Engineer: The target is diadenosine hexaphosphate hydrolase from Bacillota: MQMPVHIVAAGGFVENTKGEILLVKTRRDGHWVFPGGHVEVGENLIDGVIREVKEESGIDVKVSHLVGISSNTATYEGHSGVKTVPTKVMFDFVCEPVGGKLTISDETSDSRWVSKGEVLDMVSAPALRTRYQAYLAYNGSVHYMDNITKPQFELKLERNI

The starting design is a 69-residue minibinder: GPKTKEELRKYYYEEAREEIQKEFEEKGDNLEDEDLMDEVYELAQGFKSYYEEFGSLDFEVFLKYFKKQ

Co-folded model of the target and the binder:
């Protein structure tokens, strides 16, 4: 009998002193996304986002504050013996660069500082766009959304907490 | 072979990614990167657990074991 599982992920809105946002381009599908990824068992959220930003973009960051939490309750049958892809909880942080240089990785083919007004021209996935709009609207309250991404994006609940 | 926790993590993910990506491509599925990486995470965690329990880094043996679960 397996323990119930959830995927935990953390992402970063990395903002430099010019007010630009860090985007990375995934190698596999060529989409522009915010840096981030899965938080490992035994790893805290802050360490997870710092690690993922560094791995994907080469940028060292410190975390400023939490801006959003997403609960993605879609589950579906996976591939190669992965029977059920579980629900995912996503935490979005504002991060500040403190070192490093833009680079590429095994997973990313480009990384770029992008003006805030141009981000939505590059980021297409509805969940990502919603999370970015919440970042732009941040006023001290954490944005919470309940959504699914399969079979297609549906925003089920959105509120500040 | 991988000796540190970081080297092991990279190894689990590399093997899992290769397997999941191969199956996505063979089936012609829509390959949104987020979807692929969620499955890669699940398979990599399974392989990590397998190594912790059985002491083996043989991915093909693990995969046969995992698919029987």
């Amino acid at each position: 009998m397996q323990m119930p599982v959830h995927i935990v992920a953390a992402g970063g809105f990395v903002e430099n002193t010019k007010g630009e946002i860090l985007l990375v381009k995934t190698r596999r599908d060529g989409h522009w996304v915010f840096p981030g990824g899965h938080v490992e068992v035994g790893e805290n959220l802050i360490d997870g986002v710092i690690r993922e930003v560094k791995e994907e973009s080469g940028i060292d960051v410190k975390v400023s504050h939490l801006v959003g939490i997403s609960s993605n309750t879609a589950t579906y049958e996976g591939h190669s013996g992965v029977k059920t892809v579980p629900t995912k909880v996503m935490f979005d942080f504002v991060c500040e660069p403190v070192g490093g240089k833009l680079t590429i990785s095994d997973e990313t083919s480009d990384s770029r500082w992008v003006s805030k007004g141009e981000v939505l021209d590059m980021v297409s996935a509805p969940a990502l766009r919603t999370r970015y709009q919440a970042y732009l609207a941040y006023n001290g309250s954490v944005h919470y959304m309940d959504n699914i991404t399969k079979p297609q994006f549906e925003l089920k609940l959105e509120r500040n907490i | 072979g991988p000796k540190t926790k970081e080297e092991l993590r990279k190894y689990y993910y590399e093997e899992a990614r290769e397997e999941i990506q191969k199956e996505f491509e063979e089936k012609g599925d829509n390959l949104e990167d987020e979807d692929l990486m969620d499955e890669v995470y699940e398979l990599a965690q399974g392989f990590k657990s397998y190594y912790e329990e059985f002491g083996s880094l043989d991915f093909e043996v693990f995969l046969k074991y995992f698919k029987k679960q």

What is the site like?

Analyst: It includes the target's loop from Y76 to P86, strand residues such as I7, H38 and K88, and charged residues such as R28, E55 and E107. All structures and binding outcomes here are computed, not measured. Each step is compared with the parent, the best design so far.

Engineer: What is the expected effect of Y41→I, in the binder's second helix?

Analyst: The parent has no reliable pose, so the tyrosine's contacts are unknown. The swap is expected to diminish binding. The variant cannot be placed reliably either, which leaves the drop unexplained.

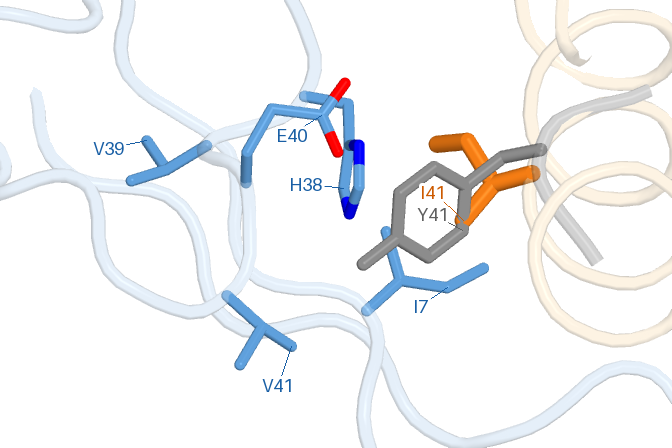
Y41→I is shown near target I7, H38 and V39, with the old side chain gray, the new one orange and target residues blue. Here and below, any dashes link polar atoms that lie close in one sampled model; a bond that most other predictions lack is treated as absent in the text.

Engineer: If D35→I is made in that helix, does binding suffer?

Analyst: The aspartate's partners are also unknown. Binding is predicted to hold steady, so the parent stays. Isoleucine rests against target Y76, with no evident benefit.

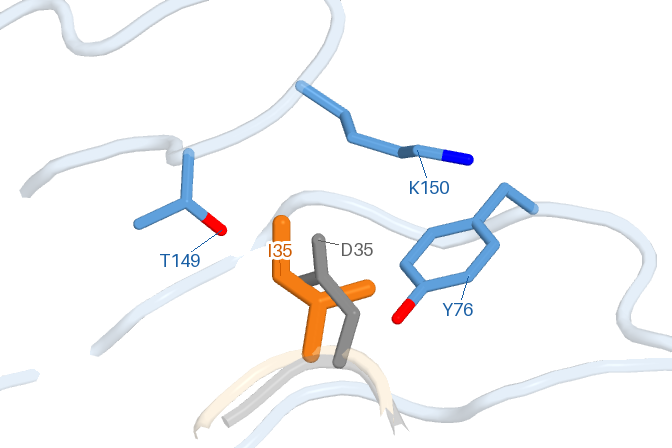
D35→I is shown with target Y76, T149 and K150.

Engineer: Does F24→A, in the first helix of this still unplaced parent, improve affinity?

Analyst: Yes, predicted affinity improves greatly, and this becomes the parent. The binder now has a defined pose, with A24 against target H79. The bulky ring probably keeps that target loop from settling against the helix.

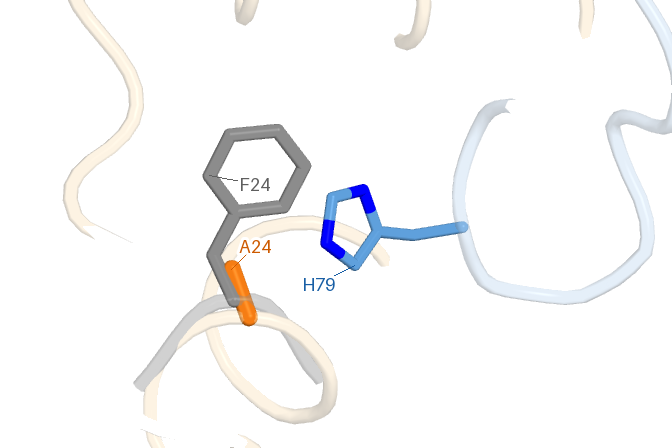
F24→A is shown beside target H79.

Engineer: Second-helix E39 touches target G78, H79 and V85, and hydrogen-bonds to H79's backbone and side chain. Is the binder worse after E39→T?

Analyst: Yes, it is predicted to bind worse. Threonine keeps those neighbours and adds target V82, but the hydrogen bonds to H79 vanish. It is probably too short to make them.

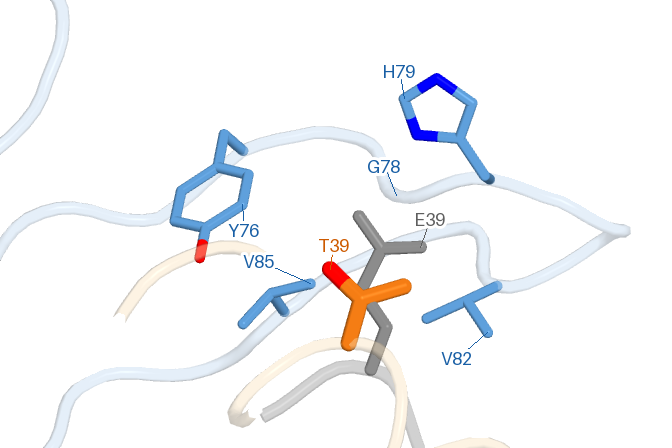
E39→T is shown with target G78, H79, V82 and V85.

Engineer: Third-helix K67 lies against target S80. What should K67→L do?

Analyst: It is expected to diminish binding. Leucine only grazes target S80 and G81, suggesting that lysine's reach matters here.

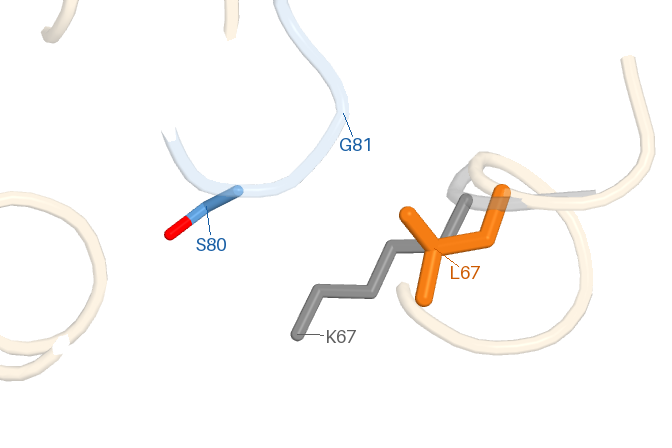
K67→L is shown with target S80 and G81.

Engineer: First-helix I20 presses on target H79. Would binding suffer with I20→T?

Analyst: Yes, predicted binding suffers. Threonine leaves H79 and just brushes target S80, while binder E23 loses its hydrogen bonds to that serine. The larger, nonpolar isoleucine likely helps seat the loop.

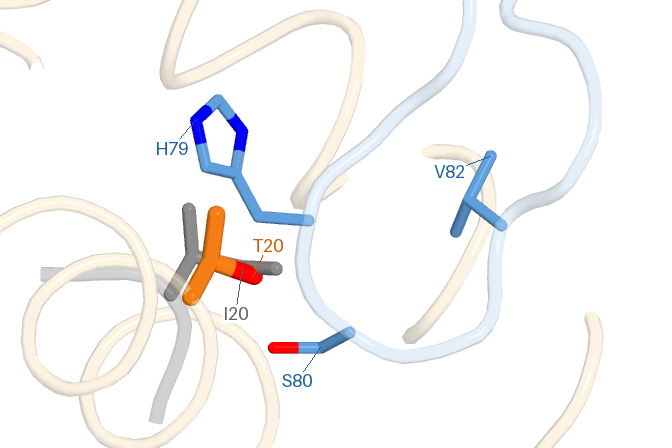
I20→T is shown with target H79, S80 and V82.

Engineer: Second-helix D33 contacts target T26, and its backbone hydrogen-bonds to target D29. Does D33→K improve affinity?

Analyst: No, predicted affinity drops. Lysine keeps T26 and forms a salt bridge with target E56, but the backbone bond goes. The new charge pair apparently fails to compensate.

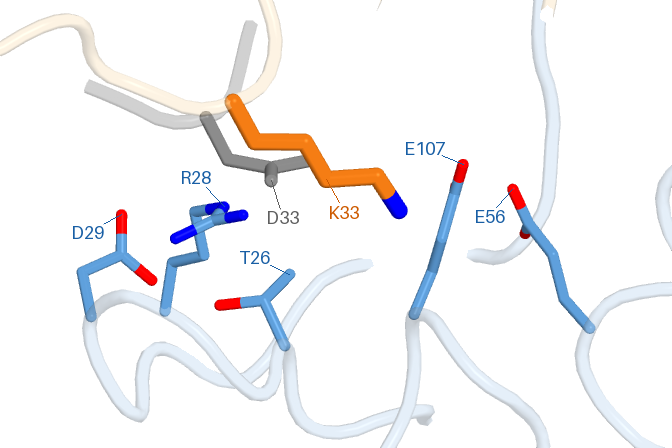
D33→K is shown with target T26, D29 and E56.

Engineer: Further along, E42 rests on target V82 and P86. Is E42→D worse than the parent?

Analyst: Yes, modelled binding is weaker. Aspartate retains only V82, and binder A24 parts from target H79. The charge is unchanged, so the shorter chain may alter how the loop sits.

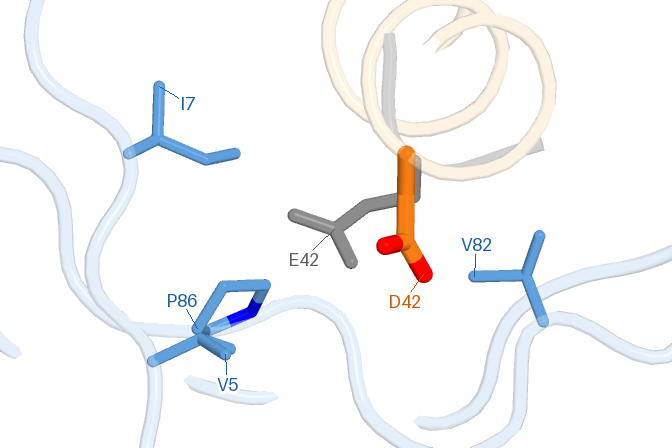
E42→D is shown with target V82 and P86.

Engineer: Binder A24 sits against target H79. What is expected from A24→H?

Analyst: Binding is expected to diminish sharply. No dependable pose remains, just as with phenylalanine here, which suggests there is no room for a ring.

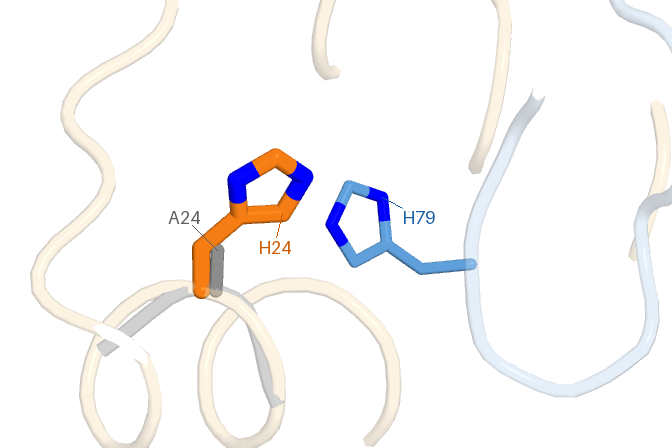
A24→H is shown beside target H79.

Engineer: Second-helix L36 leans on target R28. Does binding suffer with L36→F?

Analyst: No, predicted binding improves greatly, and the swap is carried forward. F36 also lies against R28, and binder Q21 gains a hydrogen bond to that arginine, though A24 loses touch with target H79. An aromatic face plausibly suits arginine's flat, positive end better than leucine does.

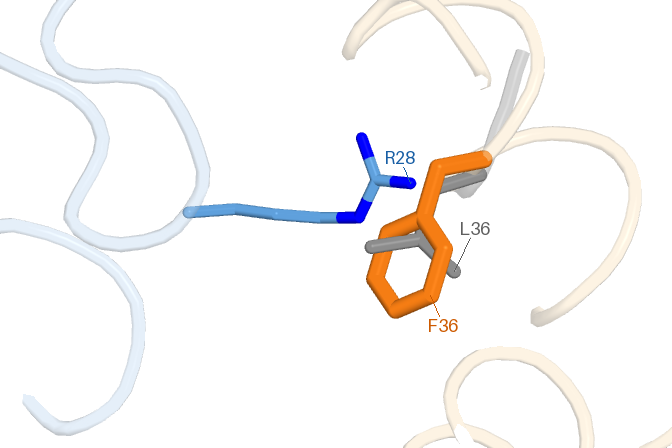
L36→F is shown beside target R28.

Engineer: Binder D35 now touches and hydrogen-bonds to target Y76, and forms a salt bridge with target K150. Does D35→N improve affinity?

Analyst: Yes, computed affinity improves, giving a new parent. Asparagine gives up the salt bridge, keeps Y76, and hydrogen-bonds to the side chain and backbone of target T149. Its amide can donate hydrogen bonds, unlike the aspartate or isoleucine side chain, which may explain the gain.

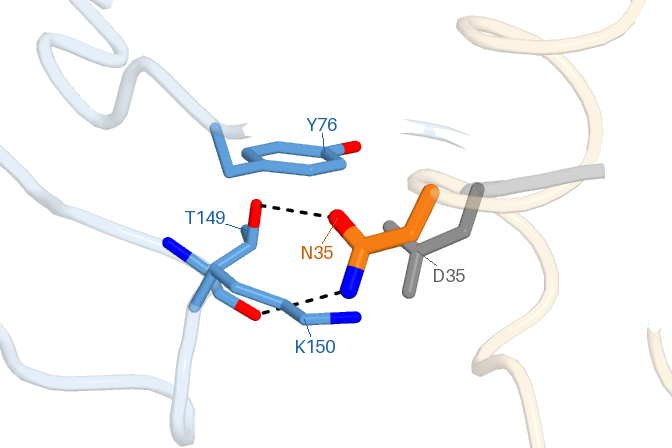
D35→N is shown with target Y76, T149 and K150.

Engineer: First-helix Y13 hydrogen-bonds to target E40, while binder E42 now touches target I7, V82 and P86. Is the binder worse after Y13→K + E42→V?

Analyst: No, it is predicted to bind better, and both swaps join the parent. K13 forms a salt bridge with target E107, V42 rests on target V82, and binder Y41 gains a hydrogen bond to target V39's backbone. Either charge pairing or a nonpolar match could help, but neither swap is tested alone.

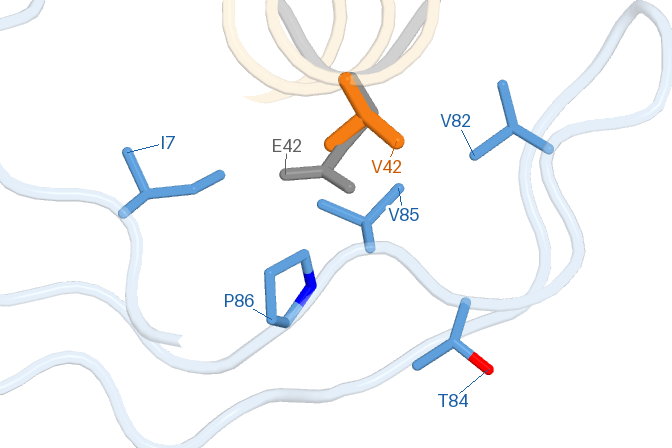
E42→V is shown with target I7, V82 and P86.

Engineer: First-helix E23 lies against target H79 and S80, hydrogen-bonding to the serine's backbone and side chain. What should E23→S do?

Analyst: It is expected to diminish binding. S23 still touches H79 and bonds to S80's side chain, but seems too short to hold the backbone as well.

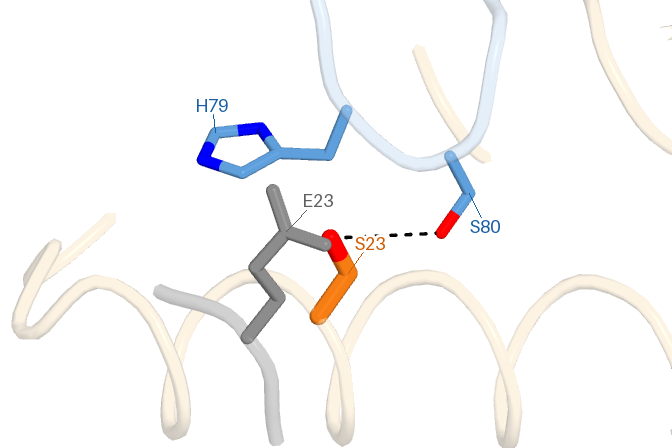
E23→S is shown with target H79 and S80.

Engineer: Second-helix L43 touches target V82. Would binding suffer with L43→Q?

Analyst: No, it is predicted to hold steady, and the parent stays. Glutamine trades that contact for a hydrogen bond to target S80's backbone, while binder E19 loses its own backbone bond to S80. The changes may cancel.

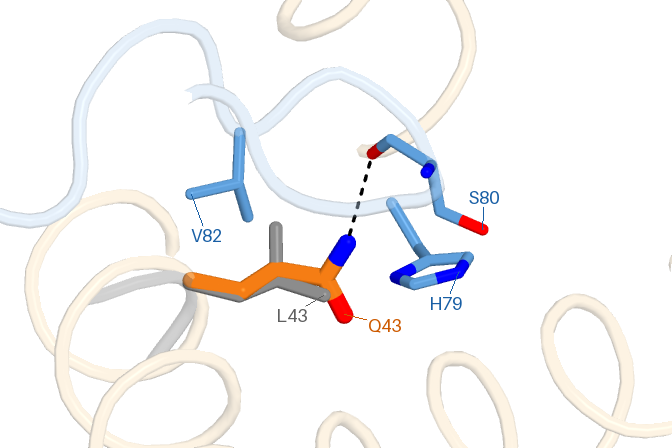
L43→Q is shown with target H79, S80 and V82.

Engineer: Does E23→R, replacing the glutamate bonded to target S80, improve affinity?

Analyst: No, predicted affinity drops steeply. Arginine touches S80 without hydrogen-bonding and leaves target H79. Losing glutamate's acceptor oxygens probably loosens the hold on the loop.

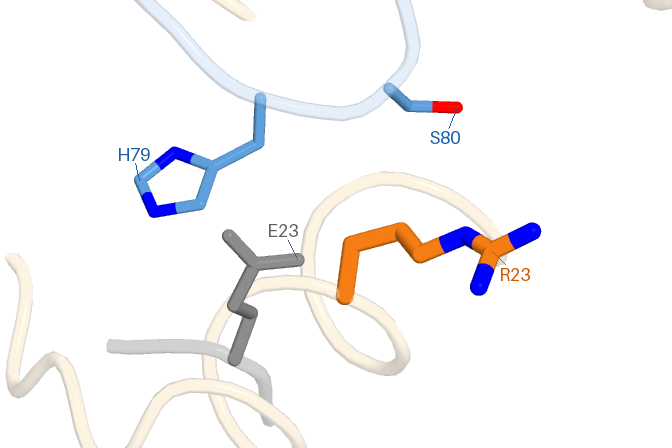
E23→R is shown with target H79 and S80.

Engineer: At that same contact with target H79 and S80, is E23→Y worse than the parent?

Analyst: Yes, it is predicted to bind far worse. Tyrosine touches both residues but hydrogen-bonds to neither, so packing alone appears insufficient.

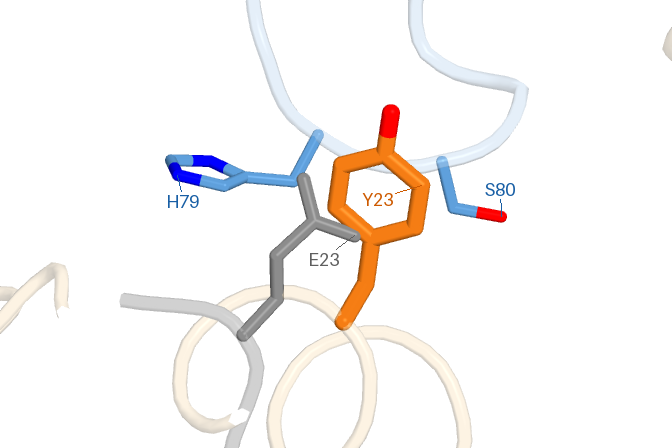
E23→Y is shown with target H79 and S80.

Engineer: First-helix R17 rests on target E107. Second-helix D38 touches target I7, hydrogen-bonds to target H38 and forms a salt bridge with target K88. What is expected from R17→N + D38→N?

Analyst: A large loss of binding is expected. The variant has no trustworthy pose. Neutralizing the partner of K88 could be responsible, as could shortening and neutralizing the side chain beside E107, and their effects cannot be separated.

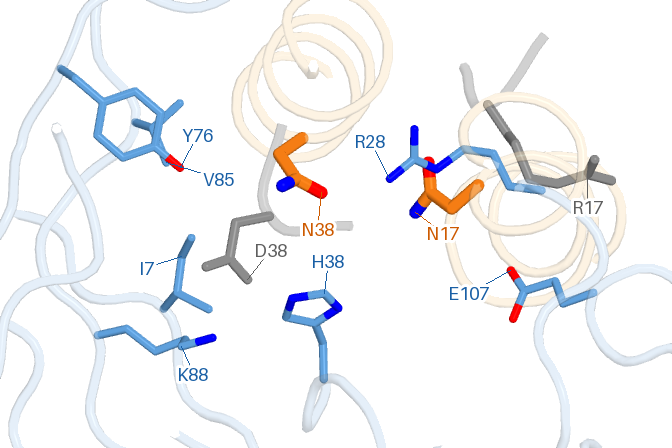
R17→N + D38→N is laid onto the earlier design's pose, with target I7, H38, K88 and E107.

Engineer: Third-helix L63 only skims target S80. Does binding suffer with L63→H?

Analyst: Yes, predicted binding suffers badly. Histidine skims S80 too, so direct contact explains little. Binder E19 loses its packing and a hydrogen bond with S80, hinting that leucine may support the arrangement of the binder's helices.

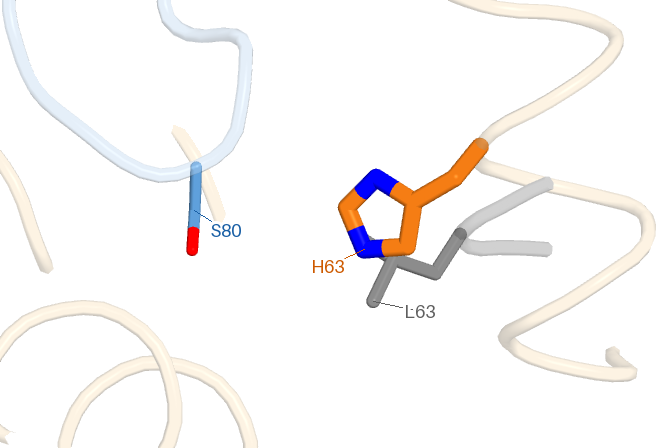
L63→H is shown beside target S80.

Engineer: Does E23→H improve affinity over the glutamate that grips target S80's backbone and side chain?

Analyst: No, predicted affinity drops. Histidine keeps the packing on target H79 and S80 and the backbone bond, but loses the side-chain bond. Like serine, it preserves part of the hydrogen bonding, which may be why both cost less than arginine or tyrosine.

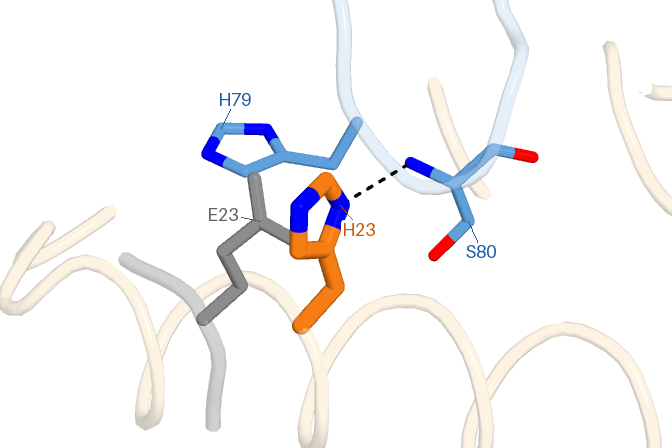
E23→H is shown with target H79 and S80.

Engineer: Which design ranks best overall?

Analyst: The one carrying Y13→K + F24→A + D35→N + L36→F + E42→V. It has a confident modelled interface and is predicted to bind far better than the start.

Its sequence is: GPKTKEELRKYYKEEAREEIQKEAEEKGDNLEDENFMDEVYVLAQGFKSYYEEFGSLDFEVFLKYFKKQ

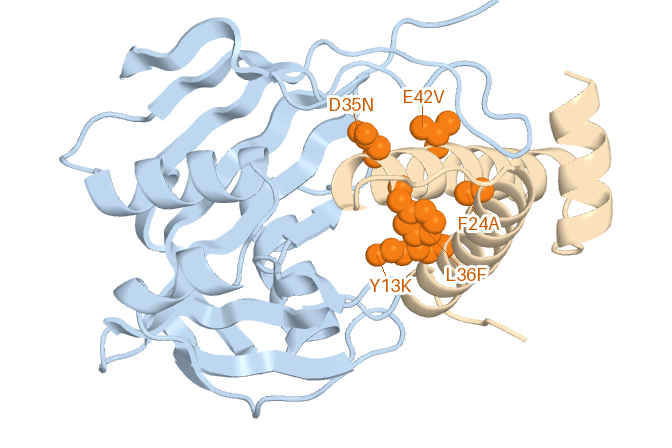
The final complex is shown with the target pale blue, the binder pale orange and side chains that differ from the start as orange spheres.

Engineer: What does this target want from a binder?

Analyst: The predictions favor a close fit around target H79 and S80, with glutamates at binder positions 23 and 39 for hydrogen bonds, isoleucine at 20, a small residue at 24 and a long lysine at 67. They also favor an aromatic ring at 36 against target R28, and an amide at 35 for target Y76 and T149. Binder K13 with V42, and R17 with D38, are supported only as pairs. Binder D33, Y41 and L63 each outrank the replacement tried.

They argue against rings at binder position 24, against shortening the side chains that hydrogen-bond to the loop, and against trading the bonds at 23 or 39 for packing alone. Even a residue with little target contact, such as binder L63, may be costly to change.